The binder covered a surface of a bacterial ribbon-helix-helix domain-containing protein where nonpolar side chains from the target's helices lay among charged and polar ones, next to a stretch of strand and loop near the amino terminus. It was a 93-residue minibinder that faced this surface with its second and third helices.

Target sequence: MFQNPEKARFHKRSVSLHGHKTSVSLEKAFWDVLEESSQAQGISLSQLIKDVDEDRQGNLSSALRLYALAYVQK

Starting binder sequence: SLIEAEKLARELIKITKEFLKVITSPKEKIFANAIIDGLHYYIKNAGARRILNTAADFMNVLEYFAISVKDKKIYKKLRKLHKKVEEELRKLQ

Predicted starting complex, target first:
Amino acid sequence: MFQNPEKARFHKRSVSLHGHKTSVSLEKAFWDVLEESSQAQGISLSQLIKDVDEDRQGNLSSALRLYALAYVQK
Amino acid sequence: SLIEAEKLARELIKITKEFLKVITSPKEKIFANAIIDGLHYYIKNAGARRILNTAADFMNVLEYFAISVKDKKIYKKLRKLHKKVEEELRKLQ
């Protein structure tokens, strides 16, 4: 949610991964696409993040950005 | 160093702005602009390691992007900068 124009493009969210809370920070544009994708698949955003984390070969934030880009390019 | 990290991140901003001139999809333009805004934010608010790691993360996205639209010039610029960022990161280890 945007509350500060300069900060509106950067959002931090906590996600439970393998029983641990992990912070994920992404720009709003990427979060918006991830939310859209999770809704289209009928899964929670947390579940989408877990799915990407399970299959990733790089760090989680990078993998999520690539996922979002691939989604909009389909 | 912090000065070198900021220099490399600003070089990435320049490359991303150059790439933005040839991106045609509105949703893809939003991603490129978000990357530019993110780099400005980290230059202003973060230390050298965080700036460089963020730049590397953004370059992973931008390299995929350049490949997907077959822009070899942007891809080569990104790869050259990526090697400099990795080298600078090793100096901080």

All structures and effects on binding described here were computed from a model's assessment of the interface, and none was measured. Each step made one or two substitutions in the parent sequence, meaning the best binder up to that point, and was judged against it.

## Step 1: position 42

Binding was examined for tyrosine 42 to leucine, and the predicted result was a gain over the parent sequence. Both side chains rested against target Phe10 from the binder's second helix, but with leucine present, binder Tyr41, Thr54 and Phe58 also reached that ring. The smaller residue may have let its neighbours close in. Leu42 was carried forward.

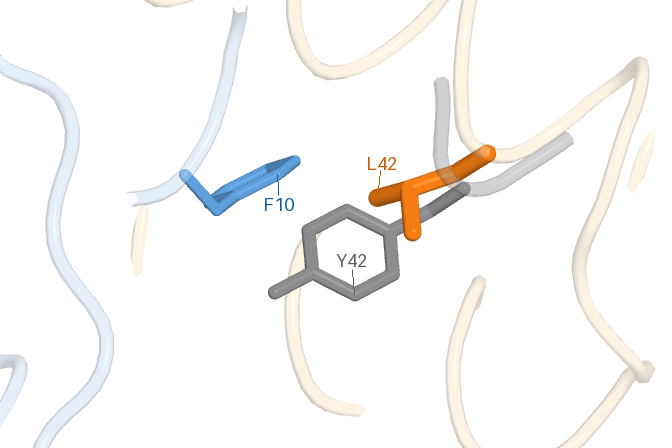
Tyrosine 42 to leucine beside target Phe10, with the old side chain in gray, the new one in orange and the target in blue. Throughout, dashed lines are the polar contacts of just the one model drawn; the text goes by what most predictions agree on, which may be fewer bonds.

## Step 2: positions 27 and 61

For lysine 27 to isoleucine with valine 61 to tryptophan, the model expected binding to fall sharply. Binder Lys27 had formed a salt bridge with target Glu36 and touched Val72, while binder Val61, on the third helix, had lain against target Arg65 and Leu66. The variant could not be placed reliably. Crowding by tryptophan was a plausible cause, but neither substitution was tested alone.

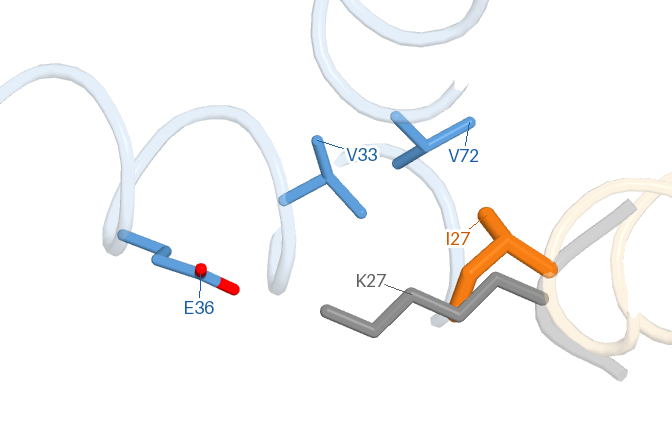
Lysine 27 to isoleucine, laid onto the parent's pose, with target Val33, Glu36 and Val72.

## Step 3: position 28

With glutamate 28 changed to aspartate, the binder was predicted to bind far less readily. Glu28, on the second helix, had made a hydrogen bond to target Gln73, and the variant had no dependable binding position. Aspartate keeps the charge but is one methylene shorter, which suggested that reach mattered here.

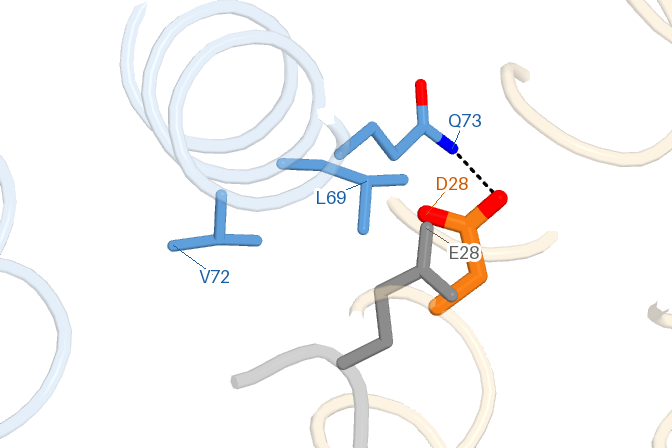
Glutamate 28 to aspartate, with target Leu69, Val72 and Gln73.

## Step 4: position 27

The lysine 27 to arginine variant showed a computed gain over the parent sequence. Arginine kept both the salt bridge to target Glu36 and the contact with Val72. Its longer side chain and broad guanidinium group may have fitted better, although the unchanged contacts did not explain the gain. Arg27 was retained.

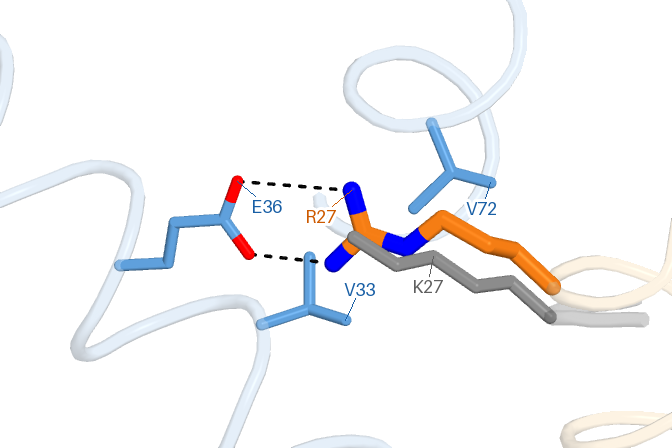
Lysine 27 to arginine, with target Val33, Glu36 and Val72.

## Step 5: position 31

For phenylalanine 31 to leucine, binding was expected to rise. From the second helix, the ring had covered a hydrophobic patch formed by target Ala29, Phe30, Val33, Ala68, Leu69 and Val72. Leucine gave up Val33 and Ala68, but binder Glu28 settled against target Gln73, and binder Ile35 against target Phe30. Closer seating of these neighbours may have outweighed the lost coverage. Leu31 entered the parent sequence.

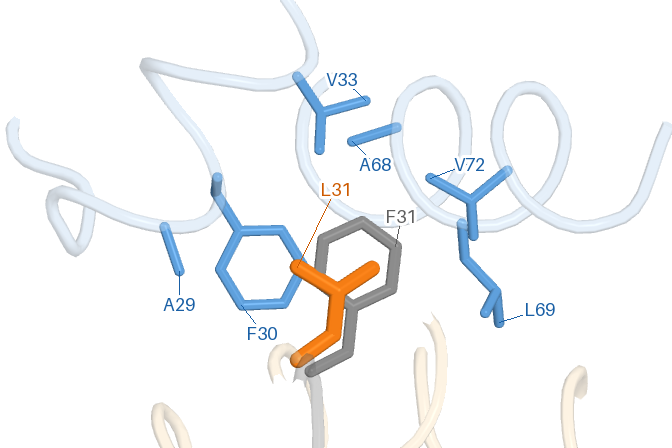
Phenylalanine 31 to leucine, with target Ala29, Phe30, Val33, Ala68, Leu69 and Val72.

## Step 6: position 37

Carrying aspartate 37 to asparagine, the binder was predicted to bind about as before. Asp37, on the second helix, had only grazed target Arg9, and asparagine made no lasting contact, so the negative charge apparently contributed little. The parent sequence was kept.

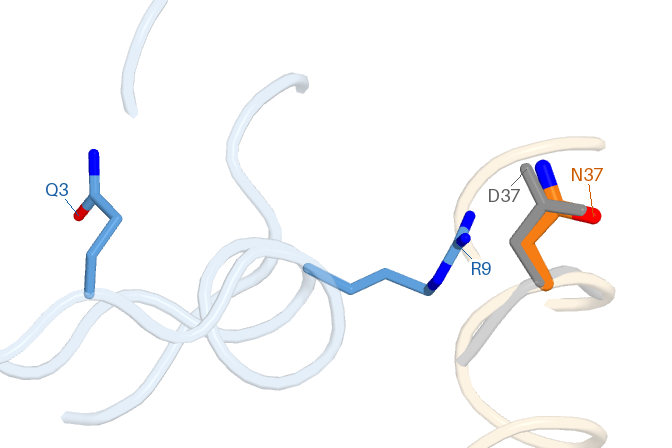
Aspartate 37 to asparagine, with target Gln3 and Arg9.

## Step 7: positions 31 and 58

Leucine 31 to phenylalanine was examined together with phenylalanine 58 to glutamine, and the result was a predicted gain. The restored Phe31 regained target Val33 and Ala68. On the third helix, Phe58 had leaned on target Phe10, Glu27 and Arg65, whereas glutamine formed a hydrogen bond to Glu27. Binder Asp57 also met target Ser62, and binder Glu28 lost its close packing against target Gln73.

An amide may have suited the charged surroundings of position 58 better than a ring, but neither substitution could be credited alone. Both were carried forward.

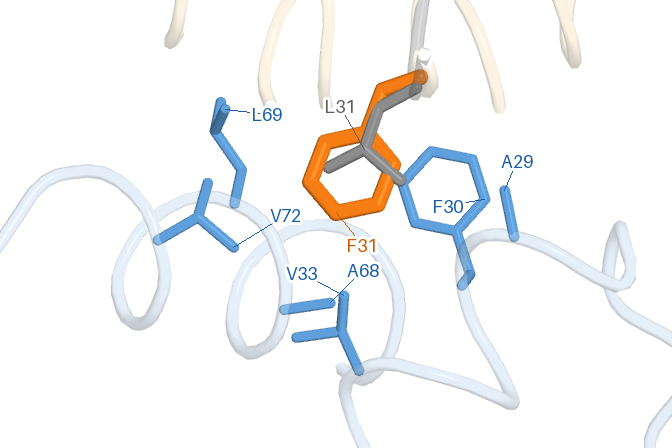
Leucine 31 to phenylalanine, with target Ala29, Phe30, Val33, Ala68, Leu69 and Val72.

## Step 8: position 50

For arginine 50 to histidine, the model expected binding to hold. Arg50, on the third helix, had formed a salt bridge with target Glu6, while histidine found no steady partner. An ion pair with a loop residue may be worth little when water competes for both charges. Histidine was not adopted.

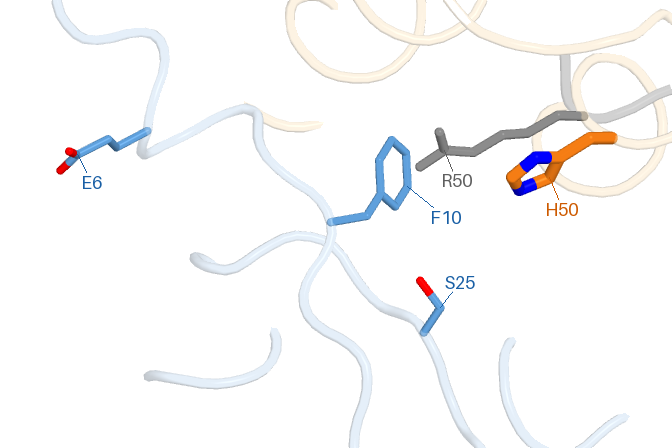
Arginine 50 to histidine, with target Glu6, Phe10 and Ser25.

## Step 9: position 58

With glutamine 58 changed to arginine, the binder was predicted to bind less readily. The hydrogen bond to target Glu27 became a salt bridge, but the new positive charge also lay against target Arg65. Binder Thr54 lost target Phe10, and binder Asp57 and Asn60 lost contacts with target Ser62, although binder Asp37 paired with target Arg9. Repulsion between the arginines may have unsettled the third helix. Gln58 stayed.

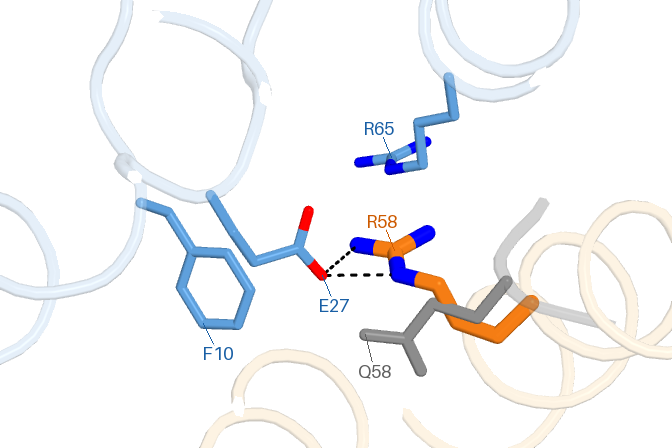
Glutamine 58 to arginine, with target Phe10, Glu27 and Arg65.

## Step 10: position 50

The computed result for arginine 50 to asparagine was parity with the parent sequence. As with histidine, the salt bridge to target Glu6 disappeared and no stable contact replaced it, supporting the inference that this pair was dispensable. The parent sequence was unchanged.

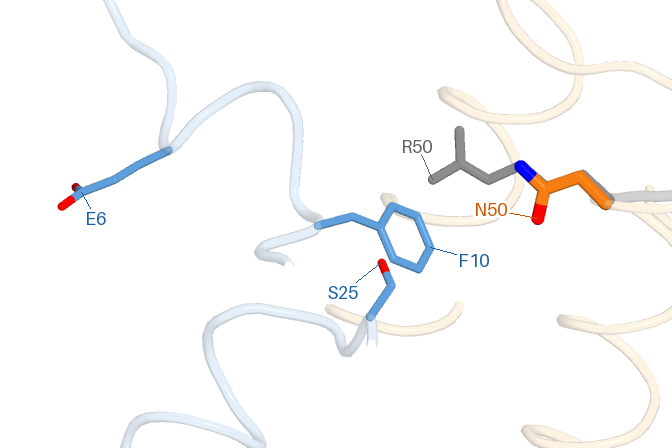
Arginine 50 to asparagine, with target Glu6, Phe10 and Ser25.

## Step 11: position 60

For asparagine 60 to tryptophan, binding was expected to stay about level. Asn60, on the third helix, had made a hydrogen bond to target Ser62, and the indole lay against that same serine. The exchange appeared even, perhaps because a small polar residue offers a large ring little to bury. Asn60 was kept.

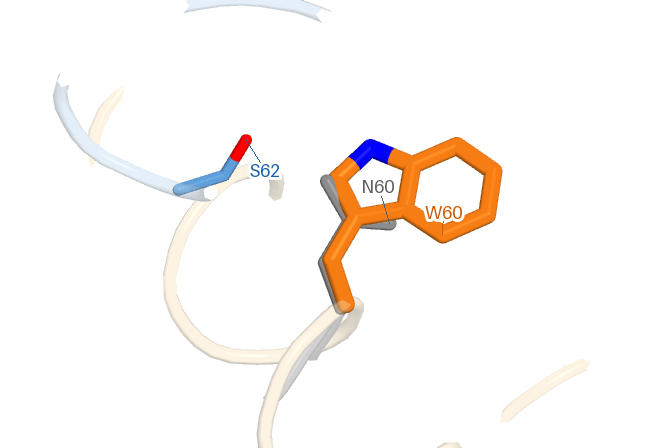
Asparagine 60 to tryptophan, with target Ser62.

## Step 12: position 27

Carrying arginine 27 to glycine, the binder was modelled as binding less readily. The salt bridge to target Glu36 vanished and only a faint contact with Val72 remained. Binder Glu28 drew against target Gln73, and binder Asp57 traded packing for a hydrogen bond at target Ser62. Lost side-chain contact and glycine's poor helix propensity could both have contributed. The substitution was dropped.

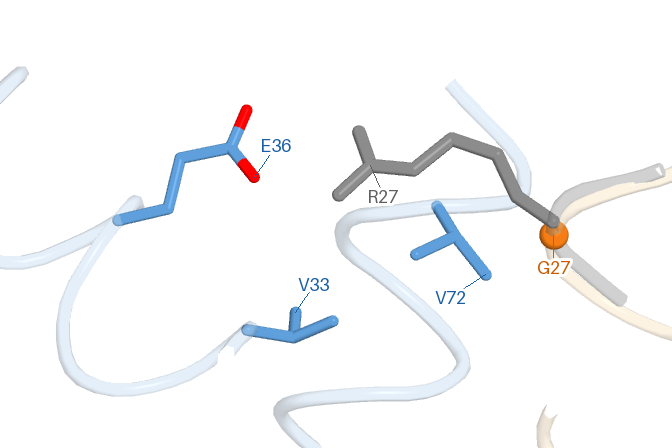
Arginine 27 to glycine, with target Val33, Glu36 and Val72.

## Step 13: positions 28 and 64

Glutamate 28 to glutamine was examined with tyrosine 64 to histidine, and the result was a predicted loss. Gln28 gave up the hydrogen bond to target Gln73 and merely brushed that area. On the third helix, Tyr64 had spanned target Leu66 and Leu69, whereas the smaller, more polar histidine reached only Leu66. Either substitution could have been responsible, and neither was kept.

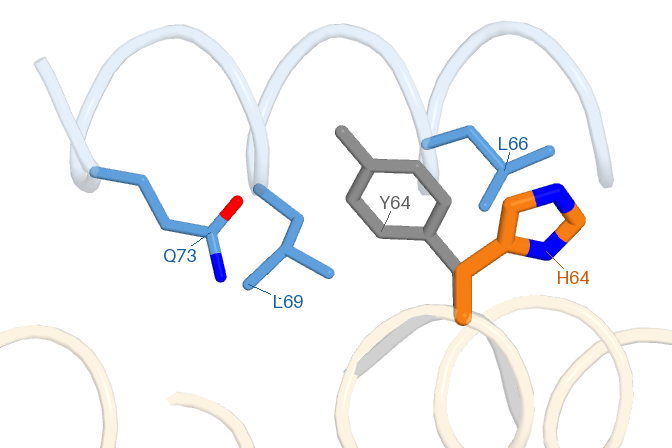
Tyrosine 64 to histidine, with target Leu66, Leu69 and Gln73.

## Step 14: position 31

For phenylalanine 31 to serine, the model expected binding to fall steeply. No credible arrangement of the complex emerged. A small hydroxyl side chain presumably could not cover the hydrophobic patch around target Phe30, Leu69 and Val72 that the ring had occupied. Phe31 remained.

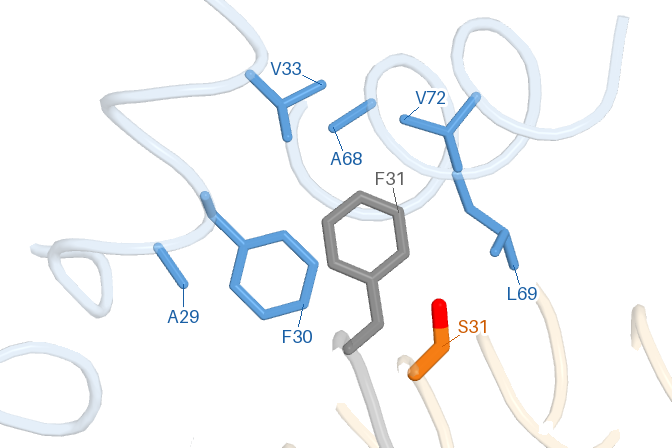
Phenylalanine 31 to serine, with target Ala29, Phe30, Val33, Ala68, Leu69 and Val72.

## Step 15: positions 34 and 37

With alanine 34 to leucine and aspartate 37 to leucine, the binder was predicted to bind much less readily. Both original residues had sat lightly against the target from the second helix, Ala34 near target Glu27 and Ala29, and Asp37 near target Arg9. The variant could not be positioned with confidence and was set aside. Since position 37 had tolerated losing its charge, crowding at position 34 was plausible, though unproven.

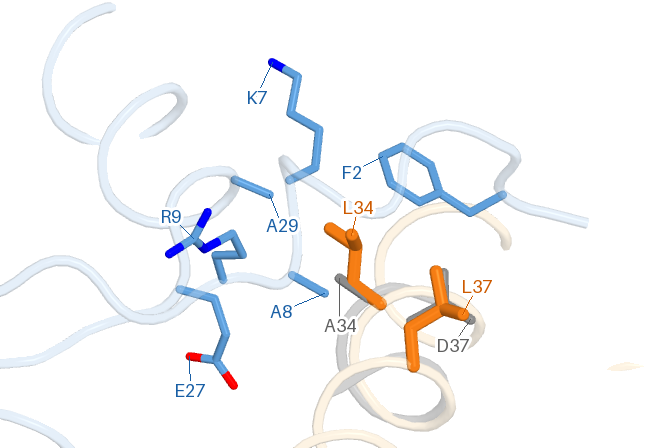
Alanine 34 to leucine and aspartate 37 to leucine, with target residues including Ala8, Arg9, Glu27 and Ala29.

## Step 16: position 31

The phenylalanine 31 to valine variant showed a computed loss relative to the parent sequence. Of the patch covered by the ring, valine reached only target Phe30. It fared better than serine, probably because it is nonpolar, but seemed too short to serve as leucine once had. Phe31 again stayed.

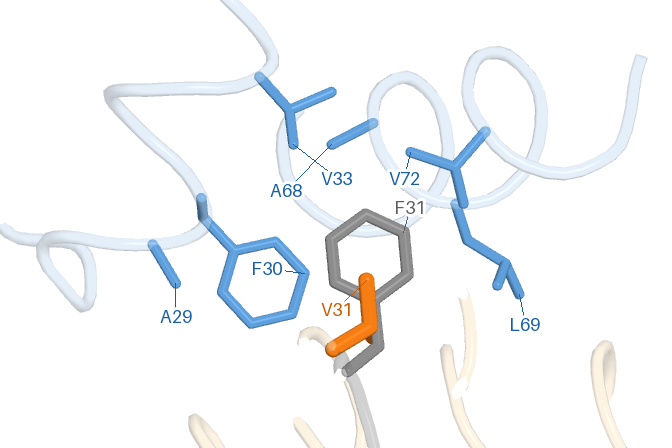
Phenylalanine 31 to valine, with target Ala29, Phe30, Val33, Ala68, Leu69 and Val72.

## Step 17: position 65

For phenylalanine 65 to isoleucine, the model expected binding to rise. Both residues met target Leu69 from the third helix, but the contacts around them shifted. Binder Asp57 gained packing against target Arg65, and binder Asn60 against target Leu66. Binder Val61 moved from target Leu66 and Leu69 to Phe30, which binder Ile35 no longer touched. The more compact side chain may have let the helix seat differently. Ile65 was carried forward.

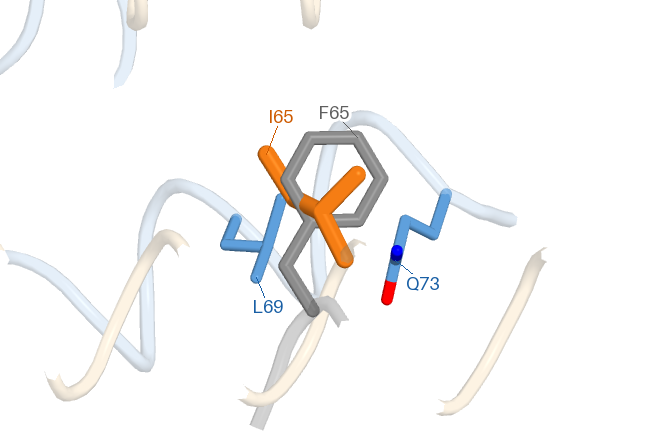
Phenylalanine 65 to isoleucine, with target Leu69 and Gln73.

## Step 18: positions 27 and 33

Carrying arginine 27 to methionine and asparagine 33 to arginine, the binder was predicted to bind much as before. Methionine lost the salt bridge to target Glu36 but still lay on Val72, and binder Ala34 gained target Ala8. Position 33, on the second helix, made no consistent contact in either form. A long side chain at position 27 may therefore have sufficed without a charge, although compensation by Arg33 was not excluded. The pair was not adopted.

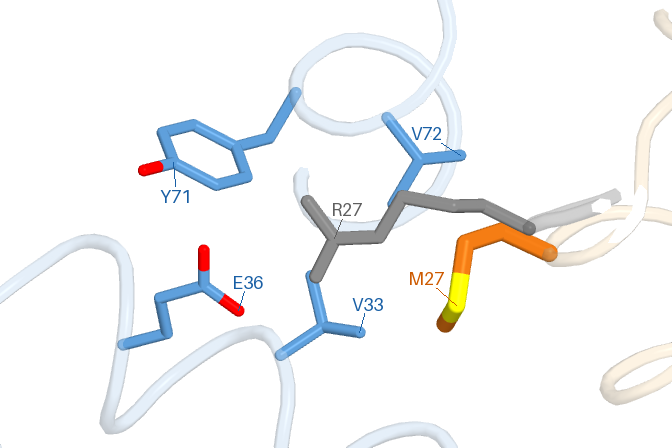
Arginine 27 to methionine, with target Val33, Glu36, Tyr71 and Val72.

## Step 19: position 37

Binding was examined for aspartate 37 to glutamine, and the predicted result was parity with the parent sequence. Asp37 had by now been resting on target Arg9, whereas glutamine lay on Ala8. Binder Asn33 gained a hydrogen bond to the backbone of target Phe2, and binder Ala34 and Ile35 met target Ala8 and Phe30, respectively. These added contacts brought no evident benefit, and Asp37 was kept.

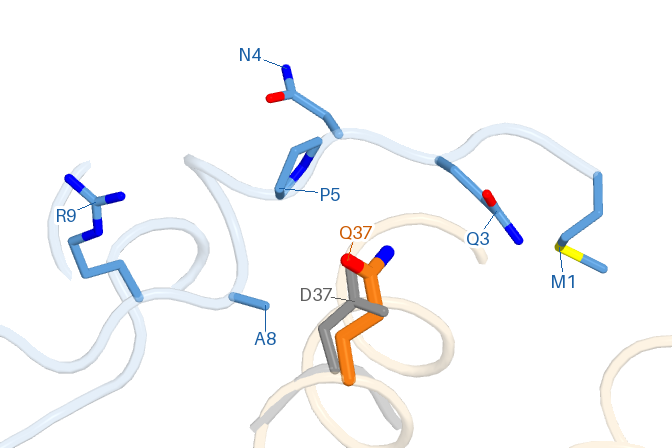
Aspartate 37 to glutamine, with target residues including Gln3, Pro5, Ala8 and Arg9.

## The resulting design and the target's preferences

The best design was that of step 17, which had a confidently modelled interface and was predicted to bind far better than the starting sequence. It differed from the start by Arg27, Leu42, Gln58 and Ile65.

Final binder sequence: SLIEAEKLARELIKITKEFLKVITSPREKIFANAIIDGLHYLIKNAGARRILNTAADQMNVLEYIAISVKDKKIYKKLRKLHKKVEEELRKLQ

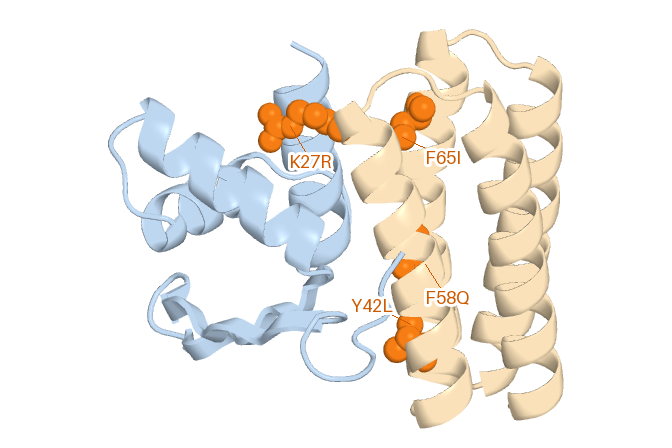
The whole final complex, with the target in pale blue, the binder in pale orange and the side chains that differ from the start as orange spheres.

The predictions favoured a sizeable hydrophobic residue at binder position 31, over the patch around target Phe30, Leu69 and Val72. Phenylalanine and leucine each served, whereas valine was poorer and serine far poorer. At binder positions 42 and 65, facing target Phe10 and Leu69, leucine and isoleucine respectively were preferred to the original aromatic rings. Binder Tyr41, Thr54, Val61 and Tyr64 supplied further packing.

Among polar contacts, the predictions favoured a full-length glutamate at binder position 28 to reach target Gln73, and a neutral glutamine at position 58 for target Glu27. Binder Asp57, Asn60 and Ser68 added hydrogen bonds to target Asn59, Ser62 and Gln73. Position 27 appeared to need a long side chain lying on target Val72, with arginine preferred to lysine and glycine disfavoured. Positions 37, 50 and 60 tolerated the single substitutions tried.

The predictions argued against a positive charge at binder position 58 beside target Arg65, a shortened acid at position 28 and a small residue at position 31. Added bulk at positions 34 and 61 also looked risky, although that evidence came only from paired substitutions.